Designing a minibinder against Pseudomonas integrase

A histidine on a loop of Pseudomonas integrase marks one side of this site, next to strands that mix nonpolar and acidic side chains. The starting binder has 63 residues and meets the site with two helices, followed by a short tail. Every structure and binding effect described here comes from computation rather than measurement.

Target sequence: MIFHAVVTVDLDGGVTSSARNTFNEEMKKEKFYKHKLTTLWTARYLDGWTKANALKDARDSVDKAAQVAGIRKYEALVSLADEAPTEWWKPTTLLGG

Starting binder: MSEEDRELRRAARRMIDRLRRKLDDPDVGPEEKRIARRMLRDAEEFLRELEEADVEDGDKVAS

The two are predicted to dock like this:
């Protein structure tokens, strides 16, 4: 069964254009496709994926792209068609951080 | 409309619903709401474009 994911990522306004470009390139390496000039990305998960594993992969991909780019503050939300959306952010302990 | 487009529309709508709930939640702070508004705007634009592309493709082919 094929799944499609929609992901939105808000990178901290203080990140440099270079860091933002690095984040975008890492997302593309993970087969995420940016929707025009928006914060949205899409991905396809082919046969053999469970929805739980696809959600984990999407979260891990965003977190890796941020780590590679040196981006330490961001918020993300991932949605699959028939699942409750999953949200996370860095720093993970408090929203004020 | 393809099955992919239908799934993408459902995923976007669930995202929109979550973001709207955050904006209505008095316990969500102003910074998190500001981020949610940006995400919501983009998700709504994405959904609108999927719907418009479907109509425009059909109109061009049909007309």
């Amino acid at each position: 069964m094929i799944f499609h994911a929609v992901v939105t990522v808000d990178l901290d306004g203080g990140v440099t254009s270079s860091a933002r470009n690095t984040f975008n390139e890492e997302m593309k390496k993970e087969k995420f496709y940016k929707h025009k000039l928006t914060t949205l990305w899409t991905a396809r998960y082919l046969d053999g994926w469970t929805k739980a594993n696809a959600l984990k992969d999407a979260r891990d991909s965003v977190d890796k792209a941020a780590q590679v780019a040196g981006i330490r503050k961001y918020e993300a939300l991932v949605s699959l068609a028939d699942e409750a959306p999953t949200e996370w952010w860095k720093p993970t302990t408090l929203l004020g951080g | 409309m393809s099955e992919e487009d239908r799934e993408l529309r459902r995923a976007a709508r669930r995202m929109i619903d979550r973001l709207r709930r955050k904006l209505d939640d008095p316990d969500v702070g102003p910074e998190e709401k500001r981020i949610a508004r940006r995400m919501l705007r983009d998700a709504e634009e994405f959904l609108r474009e999927l719907e418009e592309a479907d109509v425009e493709d059909g109109d061009k082919v049909a007309s």

Each trial changes the incumbent, the best binder so far.

Trial 1. K60D reverses the charge of a tail lysine that has no stable contact with the target. If it is built into this binder, the target is predicted to find it an essentially unchanged partner. Asp60 makes no lasting contact either, which probably explains the indifference. The incumbent stays.

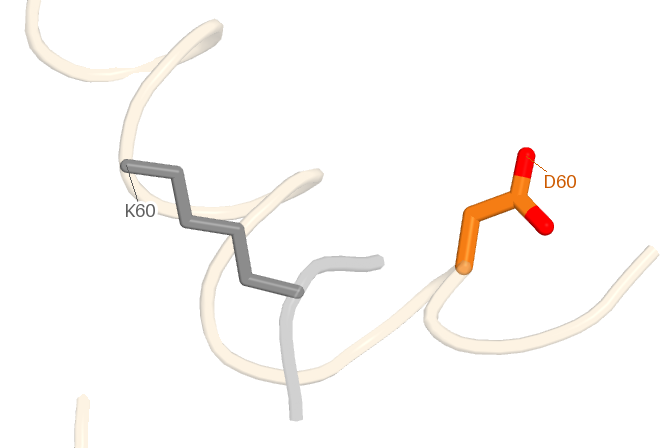
K60D, with no target residue near enough to draw; close-ups show the old side chain in gray, the new in orange and any target residues in blue. In every panel, a dashed line is a polar contact in that particular model; the description keeps to bonds found in a majority of the models.

Trial 2. E49A trims a second-helix glutamate that hydrogen-bonds to target His35, the loop histidine, and forms a salt bridge with neighboring Lys36. The variant's predicted engagement with the target fades sharply. No reliable bound arrangement emerges, plausibly because alanine can make neither polar link. Glu49 stays.

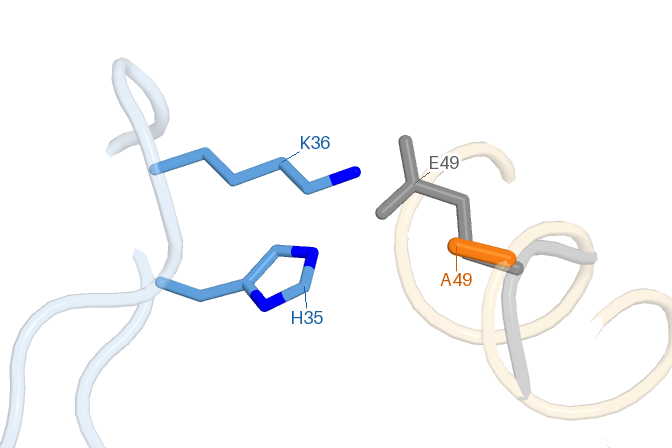
E49A, overlaid on the earlier pose, with target His35 and Lys36.

Trial 3. M39K replaces a second-helix methionine lying against target Thr8, Val9, Asp10 and Glu75. Versus the incumbent, M39K is predicted to bind far worse. The binder cannot be placed with confidence. Despite the nearby acids, this spot may need nonpolar packing and penalize a partly buried charge. Met39 stays.

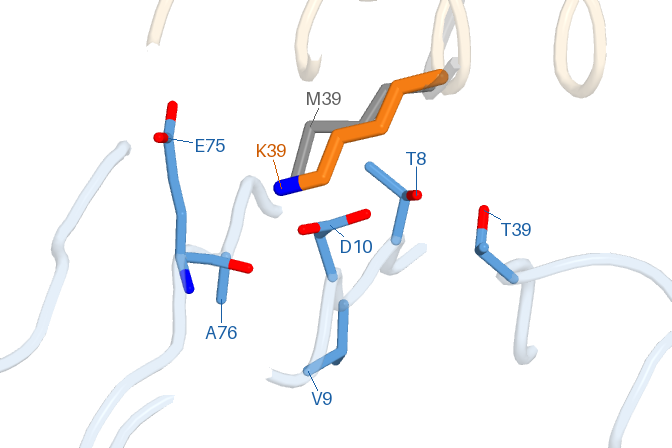
M39K, overlaid on the earlier pose, with target Thr8, Val9, Asp10 and Glu75.

Trial 4. F46H swaps the second-helix ring that rests on target Val6, His35, Leu40 and Thr42. With this change, the target is expected to find the binder a much looser partner. Its placement becomes uncertain, suggesting that a smaller, more polar ring covers this largely nonpolar patch poorly. Phe46 stays.

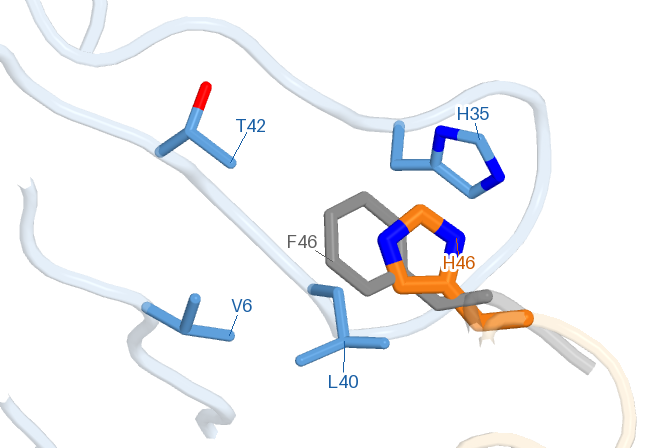
F46H, overlaid on the earlier pose, with target Val6, His35, Leu40 and Thr42.

Trial 5. D59V replaces a tail aspartate with no persistent target contact. The variant's modelled engagement fades. The binder shifts, Val59 meets target Leu46, and binder Gly58 pairs with the backbone of target Arg44. These added contacts do not explain the decline, and the change is dropped.

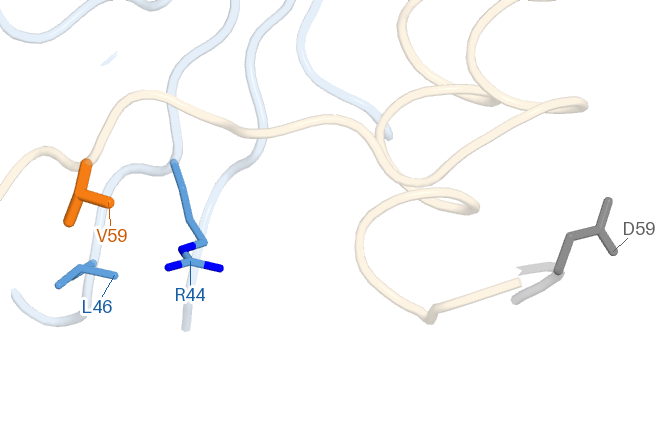
D59V with target Arg44 and Leu46.

Trial 6. R18F, E32R and I35T come together. First-helix Arg18 touches target Leu77, hydrogen-bonds to the Pro85 backbone and pairs with Glu87. On the second helix, Glu32 sits near the target acids Glu75 and Glu87, and Ile35 touches target Asp10 and Glu75. Versus the incumbent, the trio is predicted to bind better, and it is carried forward. In a shifted pose, Phe18 covers target Leu77, Pro85 and Glu87, Arg32 forms salt bridges with target Glu75 and Glu87 and touches Trp89, and Thr35 keeps the old neighbors. Turning repulsion into attraction may help, but no change is tested alone.

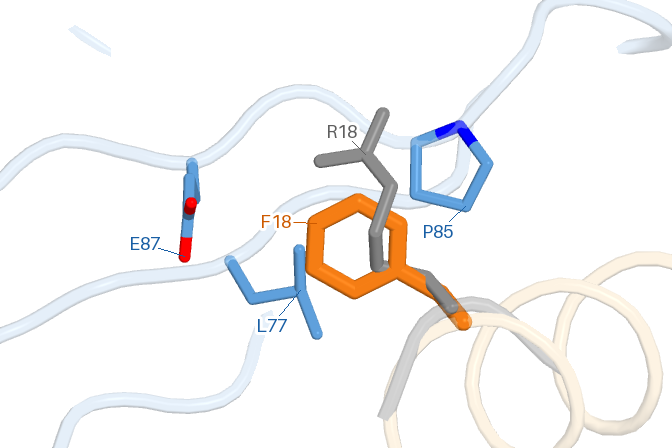
R18F with target Leu77, Pro85 and Glu87.

Trial 7. E56K reverses the charge of a loop glutamate resting on target Tyr33. If it is introduced, the target is predicted to find the binder much the same partner. Lys56 has no lasting contact, so the touch on Tyr33 seems to contribute little here. Glu56 stays.

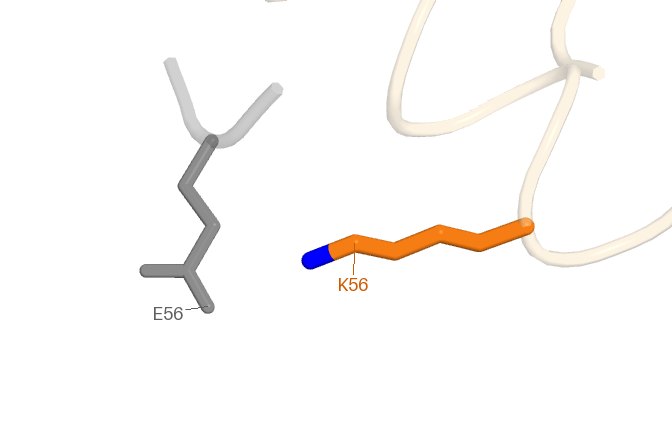
E56K, with no target residue near enough to draw.

Trial 8. K60D now removes a well-connected lysine, which touches target Lys31, Phe32, Tyr45 and Trp49, bonds to the backbone of Glu30, Arg44 and Leu46, and pairs with target Asp57. The variant's predicted engagement remains about steady. Asp60 holds none of these contacts. Gains elsewhere, including a hydrogen bond from binder Glu49 to target His35, may compensate. Lys60 stays.

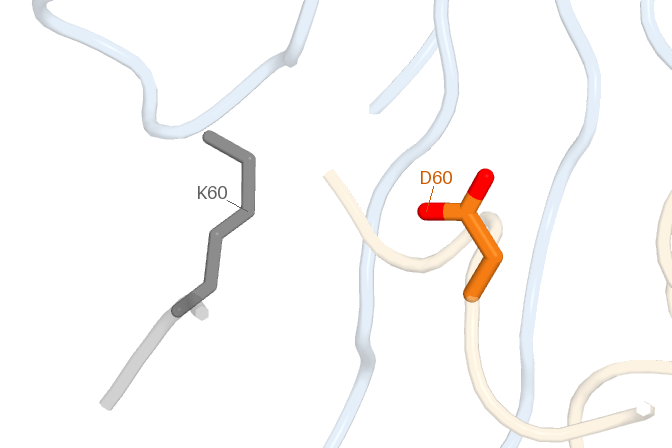
K60D, with the old binder overlaid on the new pose and no target residue in range.

Trial 9. E4T shortens a first-helix glutamate that touches target His4 and forms a salt bridge with target Arg44. Versus the incumbent, E4T is computed to bind better, and it is kept. Thr4 still touches His4, while binder Asp57 gains contacts with target Thr42 and Ala43. The shorter side chain may let the binder's loop settle nearby.

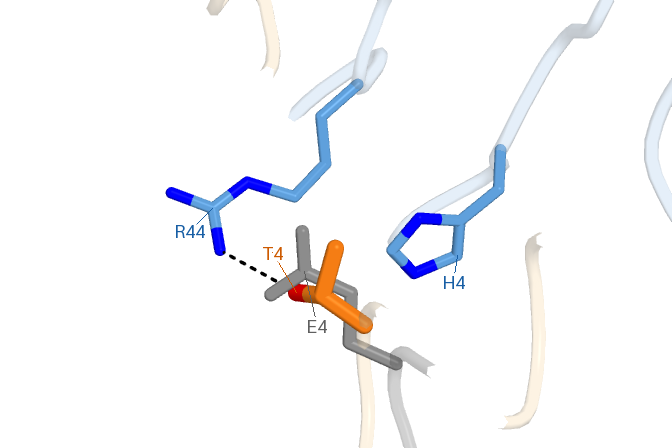
E4T with target His4 and Arg44.

Trial 10. V28P, G29V and E31K alter the turn between the helices and the start of the second. Of the old residues, only Glu31 holds the target, through a salt bridge to Lys73. With these changes, the target is expected to find the binder a looser partner. None of the replacements makes a stable contact. The lost charge pair or a strained turn could be responsible, and all three are dropped.

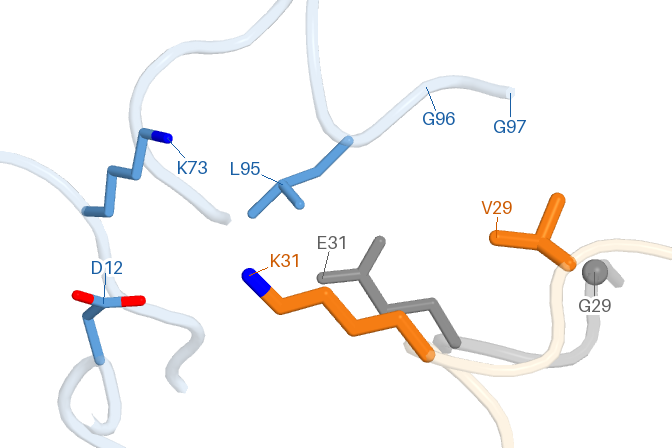
E31K and G29V with target Asp12, Lys73 and Leu95 through Gly97.

Trial 11. R32Y, A43I and D59R are combined. Arg32 pairs with target Glu75 and touches Trp89, second-helix Ala43 grazes target Leu40, and Asp59 pairs with target Arg44 and touches Leu46. The variant's predicted engagement fades greatly. Tyr32 hydrogen-bonds to target Glu87, Ile43 rests on target Leu40, and Arg59 brings a like charge near target Arg44. Binder positions 22, 32 and 59 all lose salt bridges, a plausible cause, though no single change can be blamed. The incumbent stays.

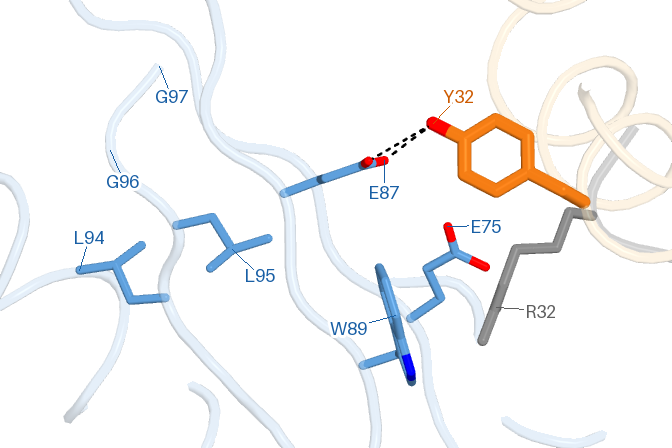
R32Y with target Glu75, Glu87, Trp89 and Leu94 through Gly97.

Trial 12. F46D puts an acid in place of the ring lying on target His35, Leu40 and Thr42. Versus the incumbent, F46D is predicted to bind far worse. As with histidine, no dependable pose results, which again suggests a need for nonpolar bulk. Phe46 stays.

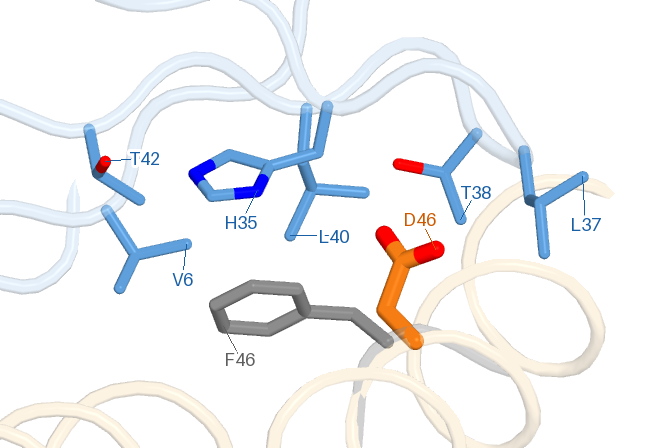
F46D, overlaid on the earlier pose, with target Val6, His35, Leu40 and Thr42.

Trial 13. D57V replaces a binder loop aspartate that lies against target Thr42, Ala43 and Arg44, hydrogen-bonding to the first two. If it is engineered in, the target is predicted to find the binder a tighter partner. Val57 touches the same three residues without those bonds, perhaps because valine sheds water more cheaply than a charged group. The change is kept.

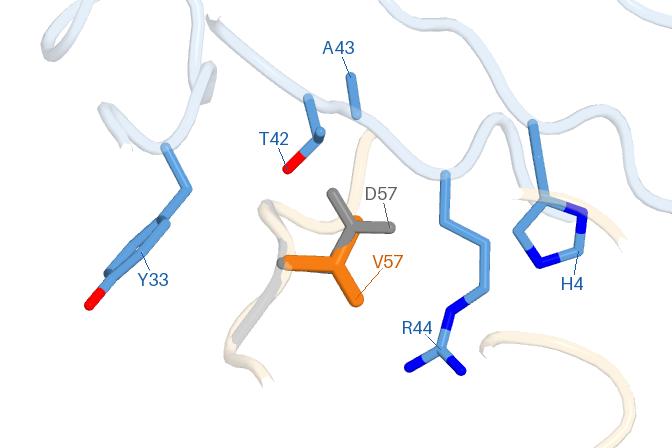
D57V with target His4, Tyr33, Thr42, Ala43 and Arg44.

Trial 14. D25S, D42N and E49D alter three acids. Loop Asp25 has no stable contact, second-helix Asp42 touches target Thr38 and hydrogen-bonds to Thr39, and Glu49 bonds to target His35. The variant's modelled engagement intensifies, and it becomes the incumbent. Ser25 remains free, Asn42 bonds to the backbone of target Thr39, and Asp49 holds target His35 while pairing with Lys36. A closer fit to this target loop may explain the gain, but the credit cannot be divided.

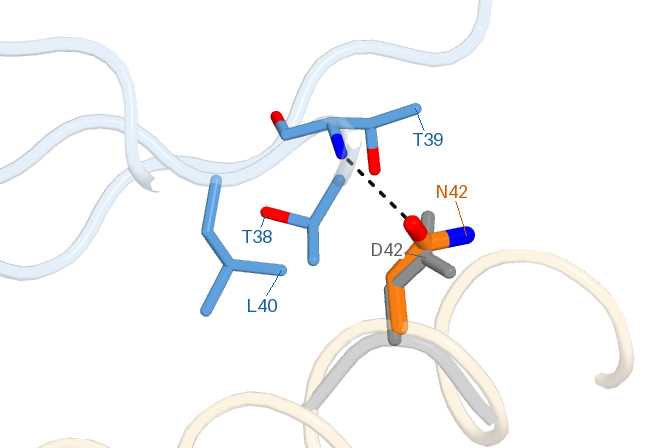
D42N with target Thr38, Thr39 and Leu40.

Trial 15. D59V now removes an aspartate that pairs with target Arg44 and touches Leu46. Versus the incumbent, it is predicted to bind about equally well. Val59 keeps only the Leu46 contact. Nonpolar packing may offset the lost salt bridge here, although trial 5 suggests the effect depends on the surrounding design. Asp59 stays.

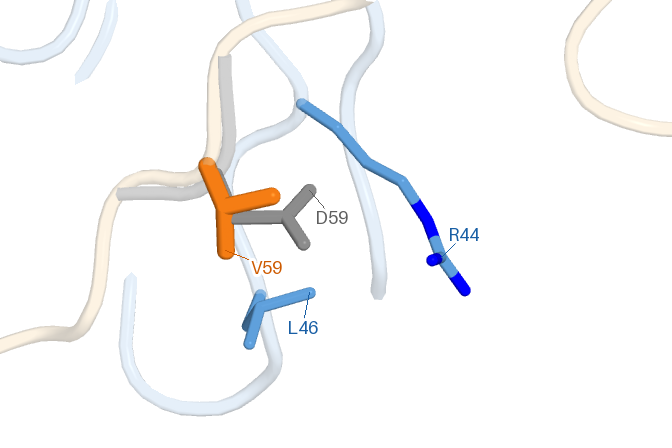
D59V beside target Arg44 and Leu46.

Trial 16. E56K, D59V and K60D are made together. Glu56 touches target Tyr33 and bonds through its backbone to Thr42, Asp59 holds target Arg44 and Leu46, and Lys60 has an extensive network that includes target Trp49 and Asp57. With all three changes, the target is expected to find the binder a looser partner. None of the new residues keeps a lasting contact. Each was tolerated alone in some incumbent, but together they appear to release the tail. They are dropped.

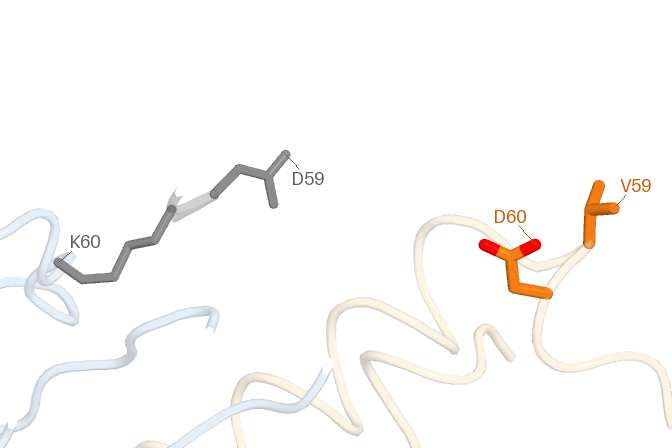
K60D and D59V, with no target residue near enough to draw.

Trial 17. R14Y, E56A and A62H span the first helix and tail. Arg14 touches target Asp82 and Pro85, Glu56 meets target Tyr33 and Thr42, and Ala62 rests on target Gly48 and Trp49. The variant's predicted engagement fades. Tyr14 leaves Pro85 and lies on target Ala81, Asp82 and Glu83, while Ala56 and His62 keep the old contacts. Losing a positive charge beside two acids may matter, but the cause is not isolated. The incumbent stays.

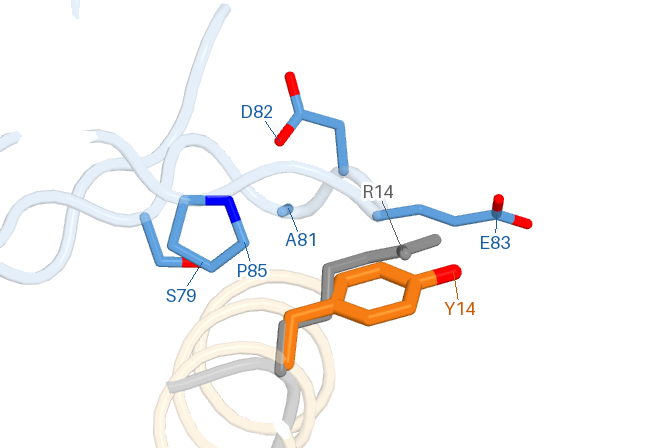
R14Y with target Ser79, Ala81, Asp82, Glu83 and Pro85.

Trial 18. V61K replaces a tail valine that only brushes target Leu46 and Trp49. Versus the incumbent, V61K is computed to bind about equally well. Lys61 is just as peripheral, probably leaving its charge in water. Val61 stays.

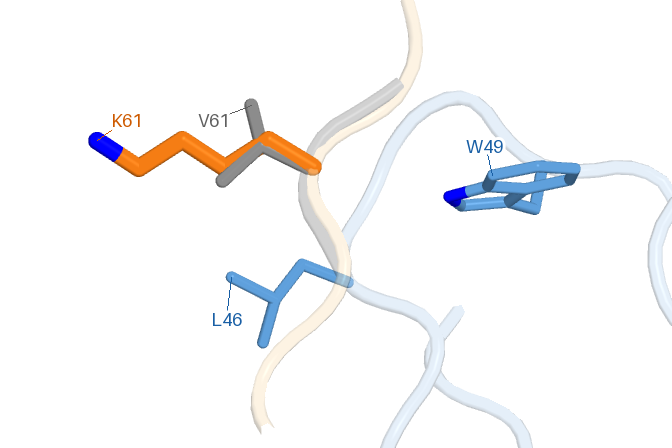
V61K with target Leu46 and Trp49.

The best design overall comes from trial 14 and carries E4T, R18F, D25S, E32R, I35T, D42N, E49D and D57V. It is predicted to bind far better than the start, with a confidently modelled interface.

Final binder: MSETDRELRRAARRMIDFLRRKLDSPDVGPERKRTARRMLRNAEEFLRDLEEADVEVGDKVAS

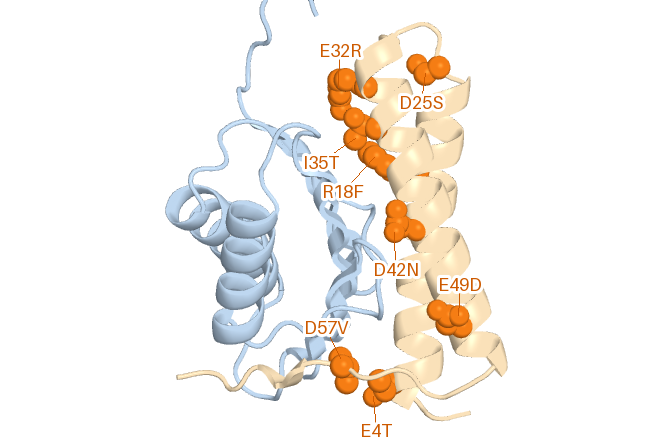
The final complex, with the target pale blue, the binder pale orange and side chains that differ from the start as orange spheres.

The predictions favor a nonpolar center on the target's strands. Binder Met15 and Phe18 lie around target Leu77, Met39 over target Thr8, and Phe46 against target Val6 and Leu40. Around this center they favor complementary charges: an acid at binder position 49 for target His35 and Lys36, Glu31 for target Lys73, and Lys22, Arg32 and Arg38 facing the target acids Glu87, Glu75 and Asp10. Among these positions, only 39, 46 and 49 are tested singly, so the rest are inferred from contacts or combined changes.

Near target Arg44, the predictions prefer small, uncharged Thr4 and Val57 on the binder to the original acids, with the tail pairing along the target's backbone through Gly58 and Lys60. They argue against lysine at binder position 39, polar or charged replacements for Phe46, removing the acid at 49, and changing the tail's charges at 56, 59 and 60 all at once.